# Reading an Interface One Mutation at a Time: A Minibinder on Hydroxyacylglutathione Hydrolase

A phenylalanine ring in a β strand marks the centre of this site, with two tyrosines close by. The target is hydroxyacylglutathione hydrolase from an unclassified gammaproteobacterium, and the binder is a 69-residue minibinder. Structures and outcomes alike are computed, not measured: each effect on binding is inferred from how a structure prediction model scores the interface.

Target sequence: MESLHTKFKIFDIPGHTKGHIGYFSQNRLFCGDTLFAGGCGRLFEGTPQQMLQSLEKIAGLPLSTQIYCAHEYTLSNLRFALSVEPNNLTLQERFKQTEQLRMKGIATVPSTLTIELETNPFLRCGQKALIQTALAHSQQSELSKTEVFSIIRALKDKF

Starting binder sequence: QDEEVDVTVTLERSPSGDGLYNLTIEITNAKRRPSPDLAFAFAYFAAREFGLDPDRIRLPRLTLRLRPQ

A model of the two together, with the target as the first chain:
């Protein structure tokens, strides 16, 4: 029998559910269904504003933070990400590398916060490319960041 | 303001003799129940911490112990 004892700081990160929490210790975040590799959770009980605030809290962590999400959805998430940000070269490379890992049955979790900020559309709703994609699916001439997030989330729900 | 919990990760060889490991994750001092969806992420974390192949770990058990106020 082997044991490890450690302390985790609790993060309130609602959006998927109203009471969703994450666990942080040093450079590791266990975020459940709030943030995935290349994606984010569906809005089951929360609002777009709640989820975006939670994701921005995560985005404020150290860039070396390892993201331990709850599911191996990475490849399908990155296919969606490419559909809304096709000219992102880092994302294109991440997708190729993820394909190779998954062909070998190798887990893509954890990921780093760095790669999530560079490639995850739900952390990039302030970027010109995501704003332009969201505008193309709206009757409005300008969108708040929350409105961009809501449109991108809705596109993924239909994807 | 800053809520913290104590986490104990325990690894035991399966009593069935199949060469697999049982992983138990015990969270104490929690004021709120953790999501069971975190079990798989904790399994990957534990595998890395103990230098094990994650395929050798049976489903992790999540145990919650609350302290009385």
């Amino acid at each position: 029998m082997e044991s490890l004892h450690t302390k985790f700081k609790i993060f309130d990160i609602p959006g998927h559910t109203k009471g969703h929490i994450g666990y942080f210790s040093q450079n590791r975040l266990f975020c459940g269904d709030t943030l995935f590799a290349g994606g984010c959770g569906r809005l089951f009980e929360g609002t777009p504003q709640q989820m975006l605030q939670s994701l921005e809290k995560i985005a404020g962590l150290p860039l070396s933070t390892q993201i331990y999400c709850a599911h191996e959805y990475t490849l399908s998430n990155l296919r969606f990400a490419l559909s809304v940000e096709p000219n992102n070269l880092t994302l294109q490379e991440r997708f190729k590398q993820t394909e190779q890992l998954r062909m070998k049955g190798i887990a893509t979790v954890p990921s780093t916060l760095t790669i999530e900020l560079e490639t995850n559309p739900f952390l990039r709703c302030g970027q010109k490319a995501l704003i332009q994609t969201a505008l193309a699916h709206s009757q409005q001439s300008e969108l708040s960041k929350t409105e961009v997030f809501s449109i991108i989330r809705a596109l993924k729900d239909k994807f | 303001q800053d809520e913290e919990v104590d986490v104990t990760v325990t690894l035991e060889r399966s009593p069935s003799g199949d060469g697999l490991y049982n992983l138990t994750i015990e969270i104490t001092n929690a004021k709120r129940r953790p999501s069971p969806d975190l079990a798989f992420a904790f399994a990957y974390f534990a595998a890395r911490e103990f230098g094990l192949d994650p395929d050798r770990i049976r489903l992790p058990r999540l145990t919650l112990r609350l302290r009385p106020q």

The ring is the target's F30, and the tyrosines are Y23 and Y68. In the starting model, the binder's first strand pairs through its backbone with the target strand running from E2 to I10. The binder's first helix lies across F30, Y68 and the loops around D33 and A70. The starting design is the first template, and a variant replaces it only when it is predicted to bind better.

## Step 1: L38->I

L38 sits on the binder's helix, packed against the target's Y23 and F30. The mutation swaps one hydrophobic side chain for another of equal size but different branching.

Flag on L38->I: possible affinity gain, and a large one by prediction. I38 becomes part of the template. It keeps Y23 and F30 and adds the target's C31, while neighbouring D37 now hydrogen-bonds to the backbone of D33. The branched shape probably suits this pocket better, though these contacts alone hardly explain so large an effect.

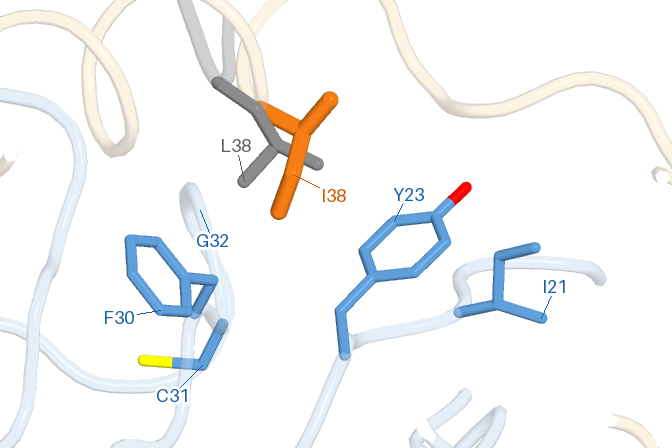
L38->I on the binder, with the old side chain gray, the new one orange and target residues Y23, F30 and C31 blue. Dashes in these pictures mark polar contacts in a single prediction; only those that persist from model to model count as bonds in the text.

## Step 2: D37->S, Y44->F and F45->R

All three residues lie on the helix. D37 hydrogen-bonds to the backbone of the target's D33, although the two acids carry like charge. Y44 packs on Y68, H71, A107 and V109 and hydrogen-bonds to the backbone of E72. F45 covers L4, R28, F30 and Y68.

In the triple variant, the interaction with the target is predicted to be preserved, so the template stays as it is. S37 keeps its hydrogen bond, F44 keeps its packing, and R45 touches the same four residues. R45 does bring a positive charge near R28, and the binder's E49 loses its salt bridge there. The retained packing probably offsets these losses.

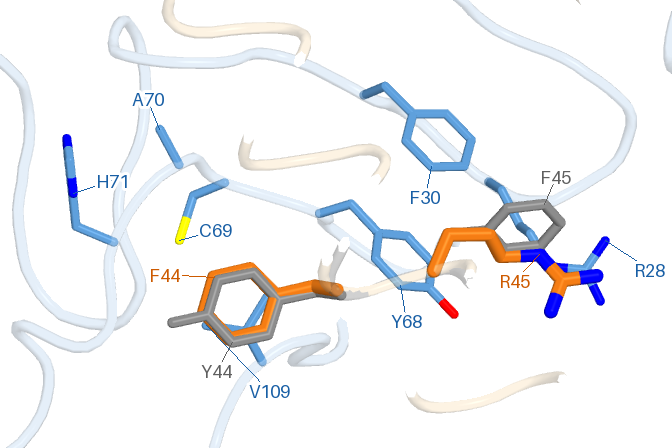
Y44->F and F45->R on the binder, beside target residues R28, F30, Y68, H71 and V109.

## Step 3: E4->F, I27->V and A41->R

E4, on the first strand, rests on the target's K9. I27, on the second strand, touches Y23. A41, on the helix, sits against Y68 and C69.

With these mutations applied, binding to the target is presumably much reduced, and the template is kept. F4 gains contacts with K7 and F8, and R41 hydrogen-bonds to the backbone of C69 and A70. V27, however, loses steady contact, and D37 loses its hydrogen bond to D33. A bulky, charged arginine may crowd the tight helix contact, but the three changes cannot be separated.

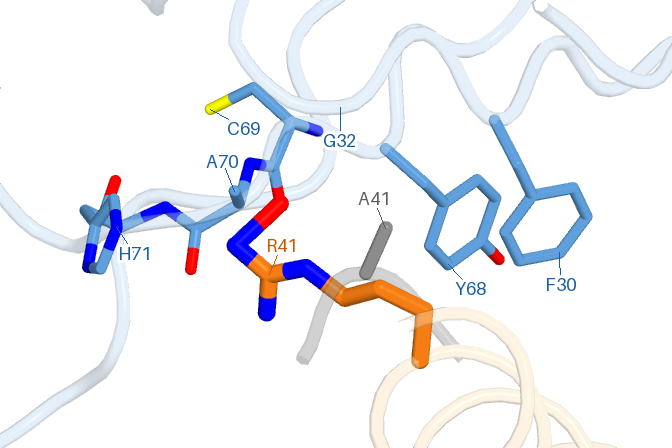
A41->R on the binder, beside target residues Y68, C69 and A70.

## Step 4: D37->G

This mutation tests D37 alone. In the template its side chain packs on the target's G32 and D33 and hydrogen-bonds to the backbone of D33.

Flag on D37->G: possible affinity loss, by prediction a plain one. The template keeps D37. G37 makes only marginal contact with D33 and A70. With no side chain, glycine cannot make the lost hydrogen bond, which is the likeliest reason for the drop.

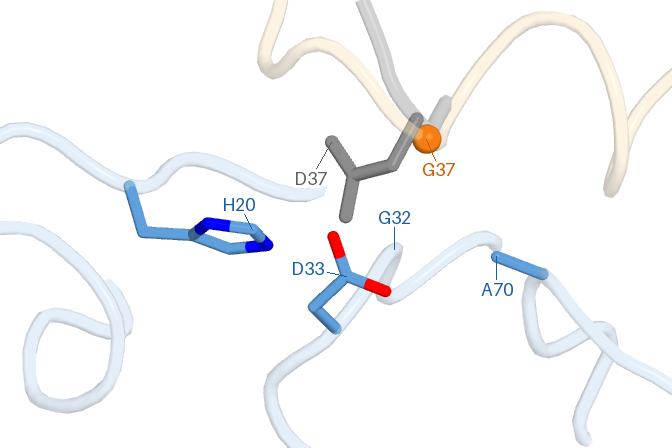
D37->G on the binder, beside target residues G32, D33 and A70.

## Step 5: R32->Y, D37->S and P54->M

R32, in the loop before the helix, forms a salt bridge with the target's D12 and packs on I21. D37 holds the backbone of D33, and P54, in a loop beyond the helix, touches A107.

In this variant, the interaction with the target is predicted to be greatly weakened, and the template is unchanged. Y32 still reaches I21 but has no charge to pair with D12. S37 retains a hydrogen bond to D33, and M54 finds no steady contact. The lost salt bridge is a plausible contributor, though not an isolated one.

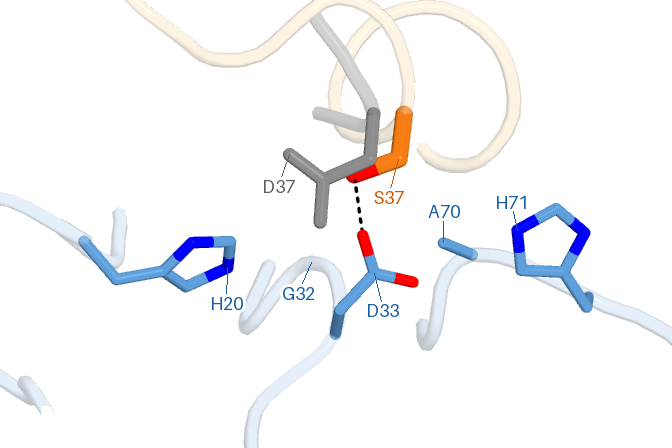
D37->S on the binder, beside target residues G32, D33 and A70.

## Step 6: E4->A, F40->T and Y44->F

E4 lies along the target's K9. F40, on the helix, packs on A70, and Y44 spans Y68, H71, A107 and V109 with a hydrogen bond to the backbone of E72.

With these mutations applied, binding to the target is presumably reduced, and the template stands. A4 touches K7 instead of K9, T40 still meets A70, and F44 keeps its packing. Losing a negative charge beside lysines and an aromatic ring beside A70 may both cost something; the set does not say which matters more.

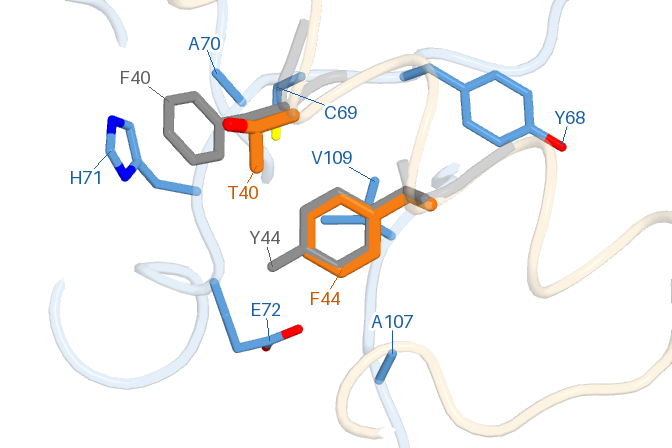
F40->T and Y44->F on the binder, beside target residues Y68, A70, H71, A107 and V109.

## Step 7: F45->R

F45 now changes alone, from a template in which its ring packs on the target's L4, R28, F30 and Y68.

Flag on F45->R: possible no-op for affinity, as the model sees it. The template keeps F45. R45 maintains all four contacts, despite its like charge near R28 and the loss of E49's salt bridge with that residue. Arginine's long side chain can probably cover the same surface.

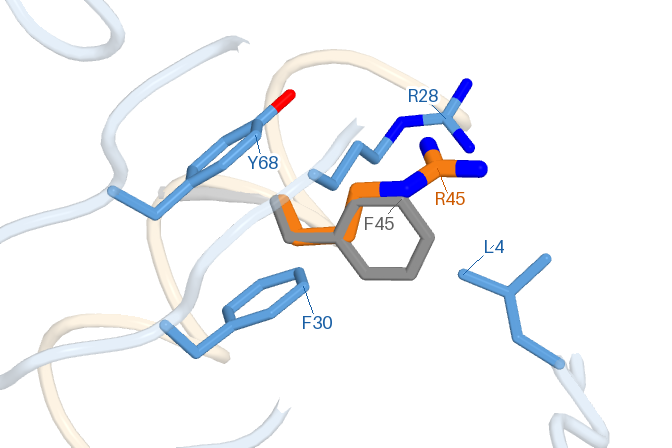
F45->R on the binder, beside target residues L4, R28, F30 and Y68.

## Step 8: D2->I, L11->P and F50->L

D2, near the binder's N-terminus, forms a salt bridge with the target's K9. L11, on the first strand, pairs through its backbone with E2, and F50, late in the helix, packs on E2, S3 and L4.

In this variant, the interaction with the target is predicted to be weakened, and the template holds. I2 only packs on K9, P11 loses the backbone hydrogen bond, and L50 keeps only L4. Proline has no backbone N-H to offer, so it is a poor fit for a pairing strand, but the other two losses may count as well.

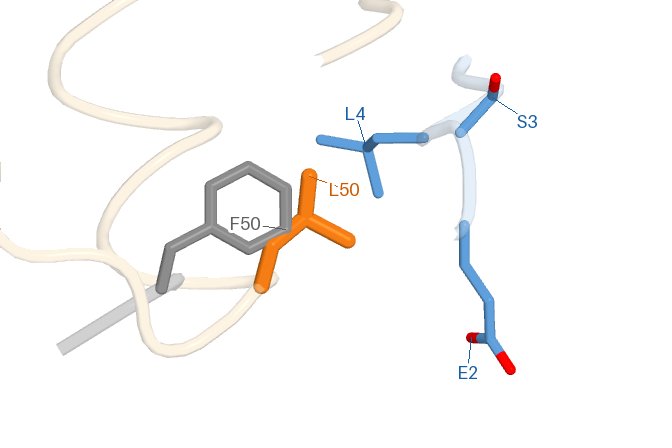
F50->L on the binder, beside target residues E2, S3 and L4.

## Step 9: L11->V, F42->Y and E49->L

L11 pairs with the target's E2 through its backbone. On the helix, F42 packs among F8, Y23 and F30, while E49 touches L4 and forms a salt bridge with R28.

With these mutations applied, binding to the target is presumably much reduced, and the template remains. The model cannot place this variant with confidence, so its new contacts cannot be read and no cause can be assigned.

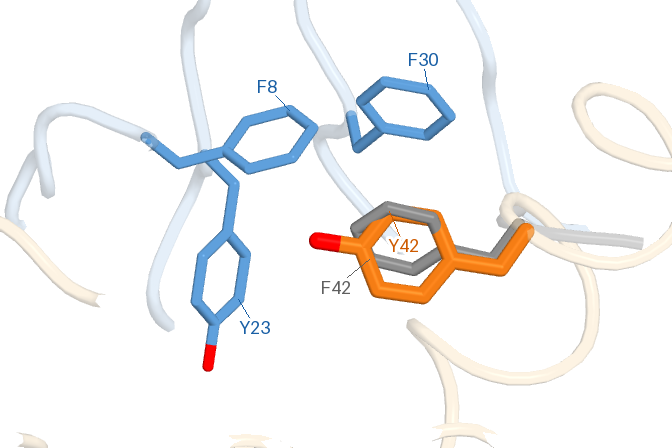
F42->Y on the binder, beside target residues F8, Y23 and F30.

## Step 10: R33->L, D37->K and R48->V

R33, in the loop, only grazes the target's I21. D37 makes its usual hydrogen bond to the backbone of D33, and R48, on the helix, packs on P110.

Flag on this triple mutation: possible affinity loss, predicted to be large. The template is retained. K37 forms a salt bridge with D33, yet L33 and V48 have no steady contact, and Y44 loses its hydrogen bond to E72. Valine is probably too short to replace arginine's reach to P110, but that is only one candidate cause.

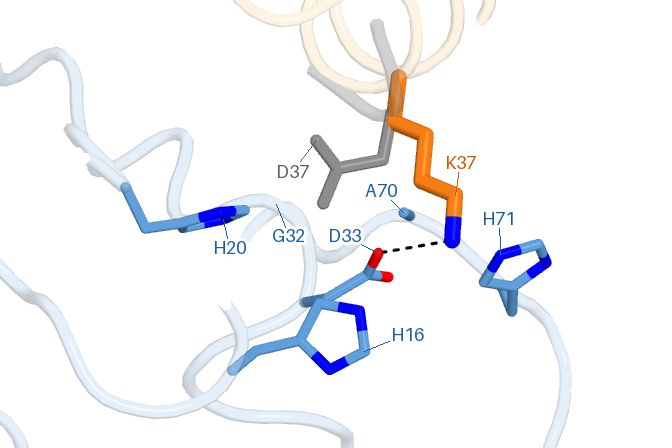
D37->K on the binder, beside target residues G32, D33 and A70.

## Step 11: Y44->F

Y44 changes alone here, removing only the hydroxyl group that lets it hydrogen-bond to the backbone of the target's E72.

In the Y44->F variant, the interaction with the target is predicted to be preserved, and the template keeps Y44. F44 still packs on Y68, H71, A107 and V109, and also on E72. The aromatic ring probably matters more here than the hydroxyl.

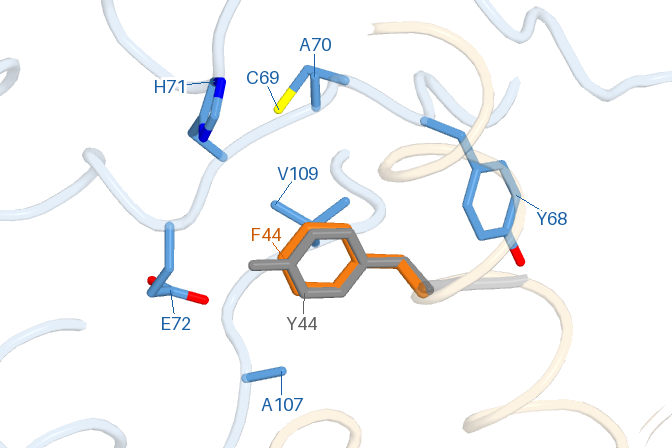
Y44->F on the binder, beside target residues Y68, H71, E72, A107 and V109.

## Step 12: V9->L, D37->S and A41->S

V9, on the first strand, pairs through its backbone with the target's L4. D37 hydrogen-bonds to the backbone of D33 under like-charge strain, and A41 packs on Y68 and C69.

With these mutations applied, binding to the target is presumably enhanced, and all three join the template. L9 keeps its pairing and now packs on L4. S37 keeps its hydrogen bond without the negative charge, and S41 hydrogen-bonds to the backbone of G32, Y68 and C69. Added hydrophobic and polar contacts probably help together, even though E49 loses its salt bridge; no single mutation can claim the gain.

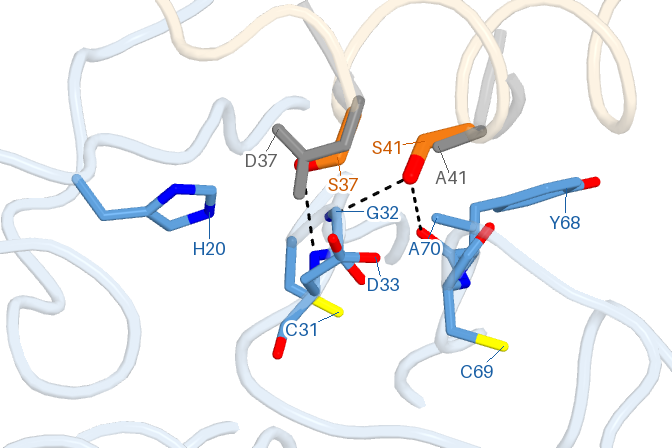
D37->S and A41->S on the binder, beside target residues G32, D33, Y68 and C69.

## Step 13: E12->I, Y44->H and F45->L

E12, at the end of the first strand, rests on the target's M1. Y44 packs on Y68, A70, H71 and V109 and hydrogen-bonds to E72, while F45 covers L4, R28, F30 and Y68.

Flag on this triple mutation: possible affinity loss, by prediction a plain one. The template does not change. I12 and L45 keep their contacts, but H44 retains only Y68 and V109. The smaller, more polar histidine ring is a reasonable suspect, though not a proven one.

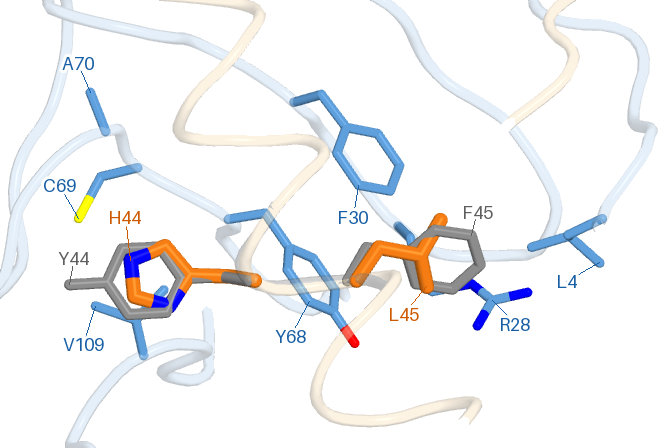
Y44->H and F45->L on the binder, beside target residues L4, R28, F30, Y68 and V109.

## Step 14: V5->A, Y44->F and F45->R

V5, on the first strand, pairs through its backbone with the target's F8 and packs on I10 and Y23. Y44 and F45 are still the template's residues, with the contacts described in the previous step.

In this variant, the interaction with the target is predicted to be strengthened, and all three mutations enter the template. A5 keeps the pairing but gives up its side-chain packing, and the binder's V7 now reaches Y23. F44 and R45 hold their packing. Since both looked neutral alone in an earlier template, the smaller side chain at position 5 may be what helps, but this set does not isolate it.

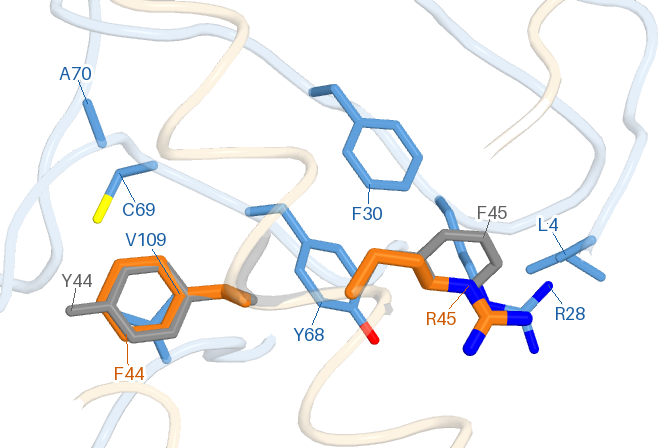
Y44->F and F45->R on the binder, beside target residues L4, R28, F30, Y68, A70 and V109.

## Step 15: S35->L, F44->W and R45->M

S35, just before the helix, makes slight contact with the target's H20. F44 packs on Y68, A70, H71 and V109, and R45 lies over L4, R28, F30 and Y68.

With these mutations applied, binding to the target is presumably much reduced, and the template stays put. Yet L35 gains T17, W44 adds a hydrogen bond to the backbone of A70, M45 keeps its packing, and E49 regains its salt bridge with R28. The contacts do not explain the loss.

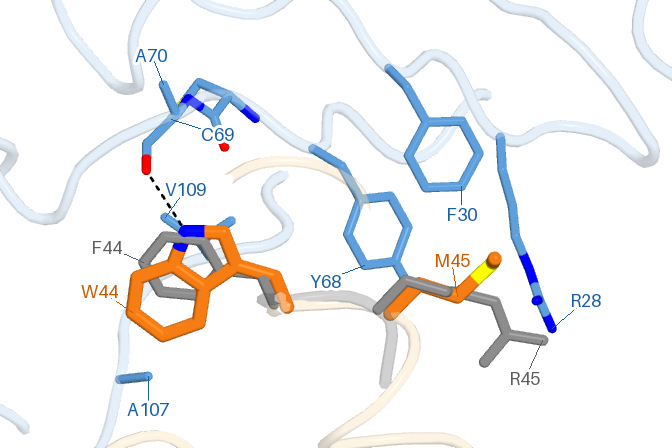
F44->W and R45->M on the binder, beside target residues R28, F30, Y68, A70 and V109.

## Step 16: E4->D

E4 now packs on the target's K7 and F8. The mutation keeps its negative charge but shortens the side chain.

Flag on E4->D: possible affinity loss, by prediction a plain one. The template keeps E4. D4 has only faint contact with F8, K9 and I10. Charge alone does not seem to be enough here; the longer side chain probably matters too.

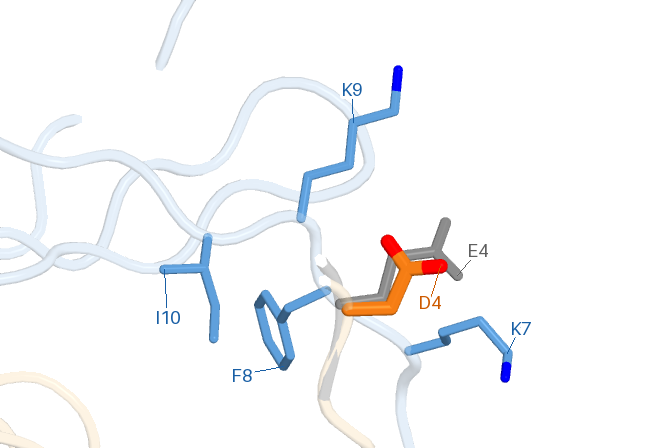
E4->D on the binder, beside target residues K7, F8, K9 and I10.

## Step 17: E3->Y, A5->S and L9->A

These three lie along the binder's pairing edge. E3 bonds through its backbone to the target's I10 and packs on it, A5 pairs with F8, and L9 pairs with L4 while packing on its side chain.

In this variant, the interaction with the target is predicted to be greatly weakened, and the template is unaltered. All three backbone pairings survive, but A9 no longer packs on L4. That lost hydrophobic contact may contribute, though it seems small for so large an effect.

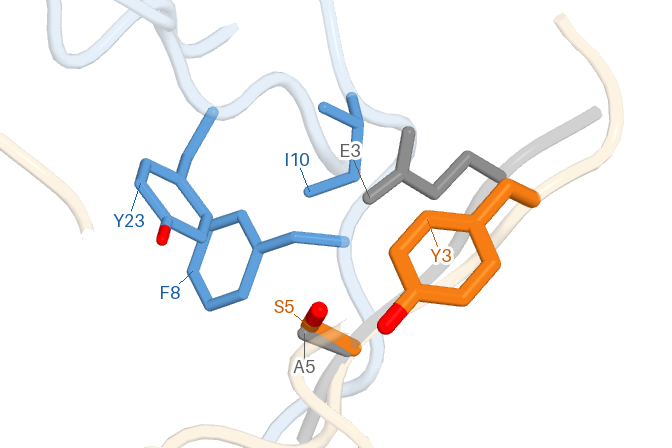
E3->Y and A5->S on the binder, beside target residues F8, I10 and Y23.

## Step 18: A5->V, I27->V and I38->L

A5 pairs with the target's F8, I27 packs on Y23, and I38 packs on Y23 and C31. Two of these mutations restore residues from the starting design.

With these mutations applied, binding to the target is presumably reduced, and the template is kept. V5 regains I10 and Y23, V27 still touches Y23, and L38 trades C31 for F30. The return to leucine fits the large predicted effect of the opposite change in step 1, but the other two mutations may share the cost.

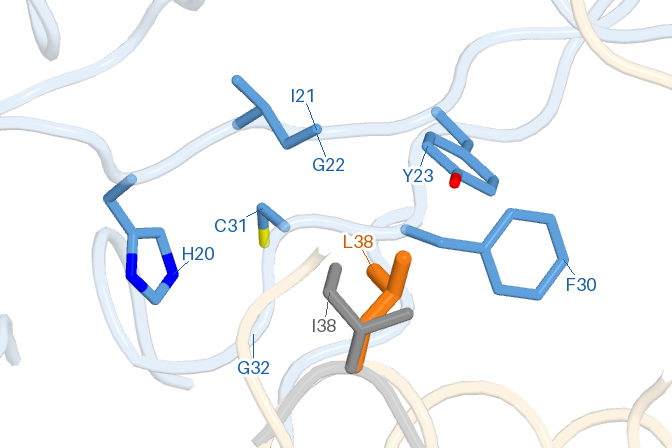
I38->L on the binder, beside target residues Y23, F30 and C31.

## Step 19: Q1->S

Q1 is the binder's first residue, in a loop with no steady contact with the target.

Flag on Q1->S: possible no-op for affinity, according to the model. The template keeps Q1. S1 makes no steady contact either, so there is little for the mutation to change.

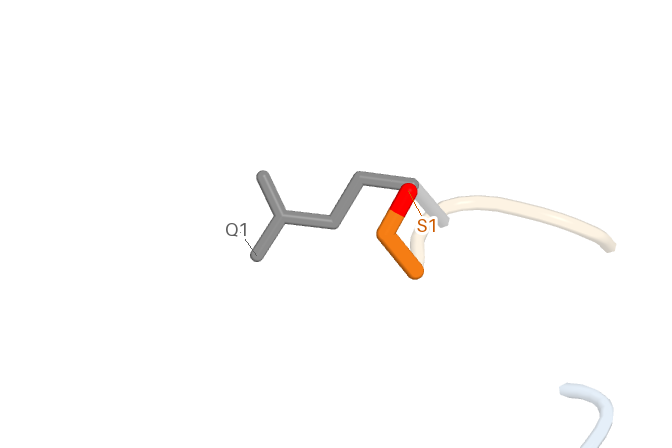
Q1->S at the binder's N-terminus, with no target residue close enough to be drawn.

## The Best Design

The best design overall is the template set in step 14. It carries V5->A, V9->L, D37->S, L38->I, A41->S, Y44->F and F45->R, and is predicted to bind far better than the starting design.

Final binder sequence: QDEEADVTLTLERSPSGDGLYNLTIEITNAKRRPSPSIAFSFAFRAAREFGLDPDRIRLPRLTLRLRPQ

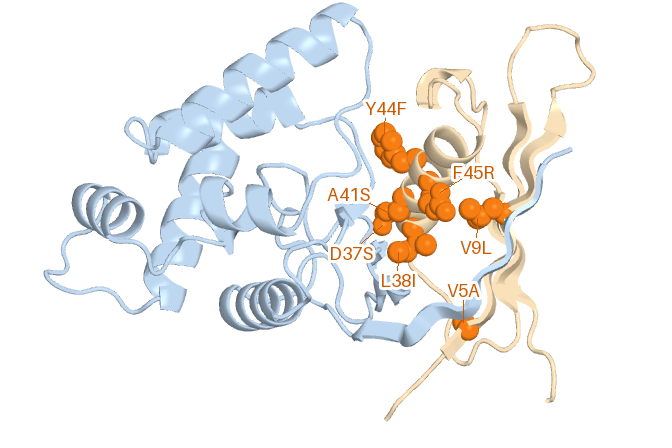
The whole final complex, with the target pale blue, the binder pale orange and the side chains that differ from the start shown as orange spheres.

## What This Target Wants from a Binder

The predictions favor a strand that pairs with the target's E2 to I10 and a helix that covers Y23, F30 and Y68. The clearest single preference is isoleucine at position 38, against Y23 and C31.

On the helix, position 37 wants a side chain that can hydrogen-bond to the backbone of D33. Glycine is predicted to be worse on its own, while serine keeps the bond without the like charge. Position 41 seems to want something small: serine came in with a favorable set, arginine with a very unfavorable one. Position 44 accepts tyrosine or phenylalanine, and position 45 accepts phenylalanine or arginine. Histidine or tryptophan at 44, and leucine or methionine at 45, appeared only in losing sets.

On the strand, position 4 favors glutamate, since even aspartate is predicted to be worse. Alanine at 5 and leucine at 9 are supported only by combined changes. Acids at 2 and 6 face the target's K9 and K7, and R32 faces D12. Replacing D2 or R32 occurred only in losing sets, and D6 was never tested.

It is wise to avoid proline in the pairing strand, bulk at position 41 and the loss of the side chain at 37. Salt bridges also need weighing in context: the one between E49 and the target's R28 disappears in several variants with no predicted loss.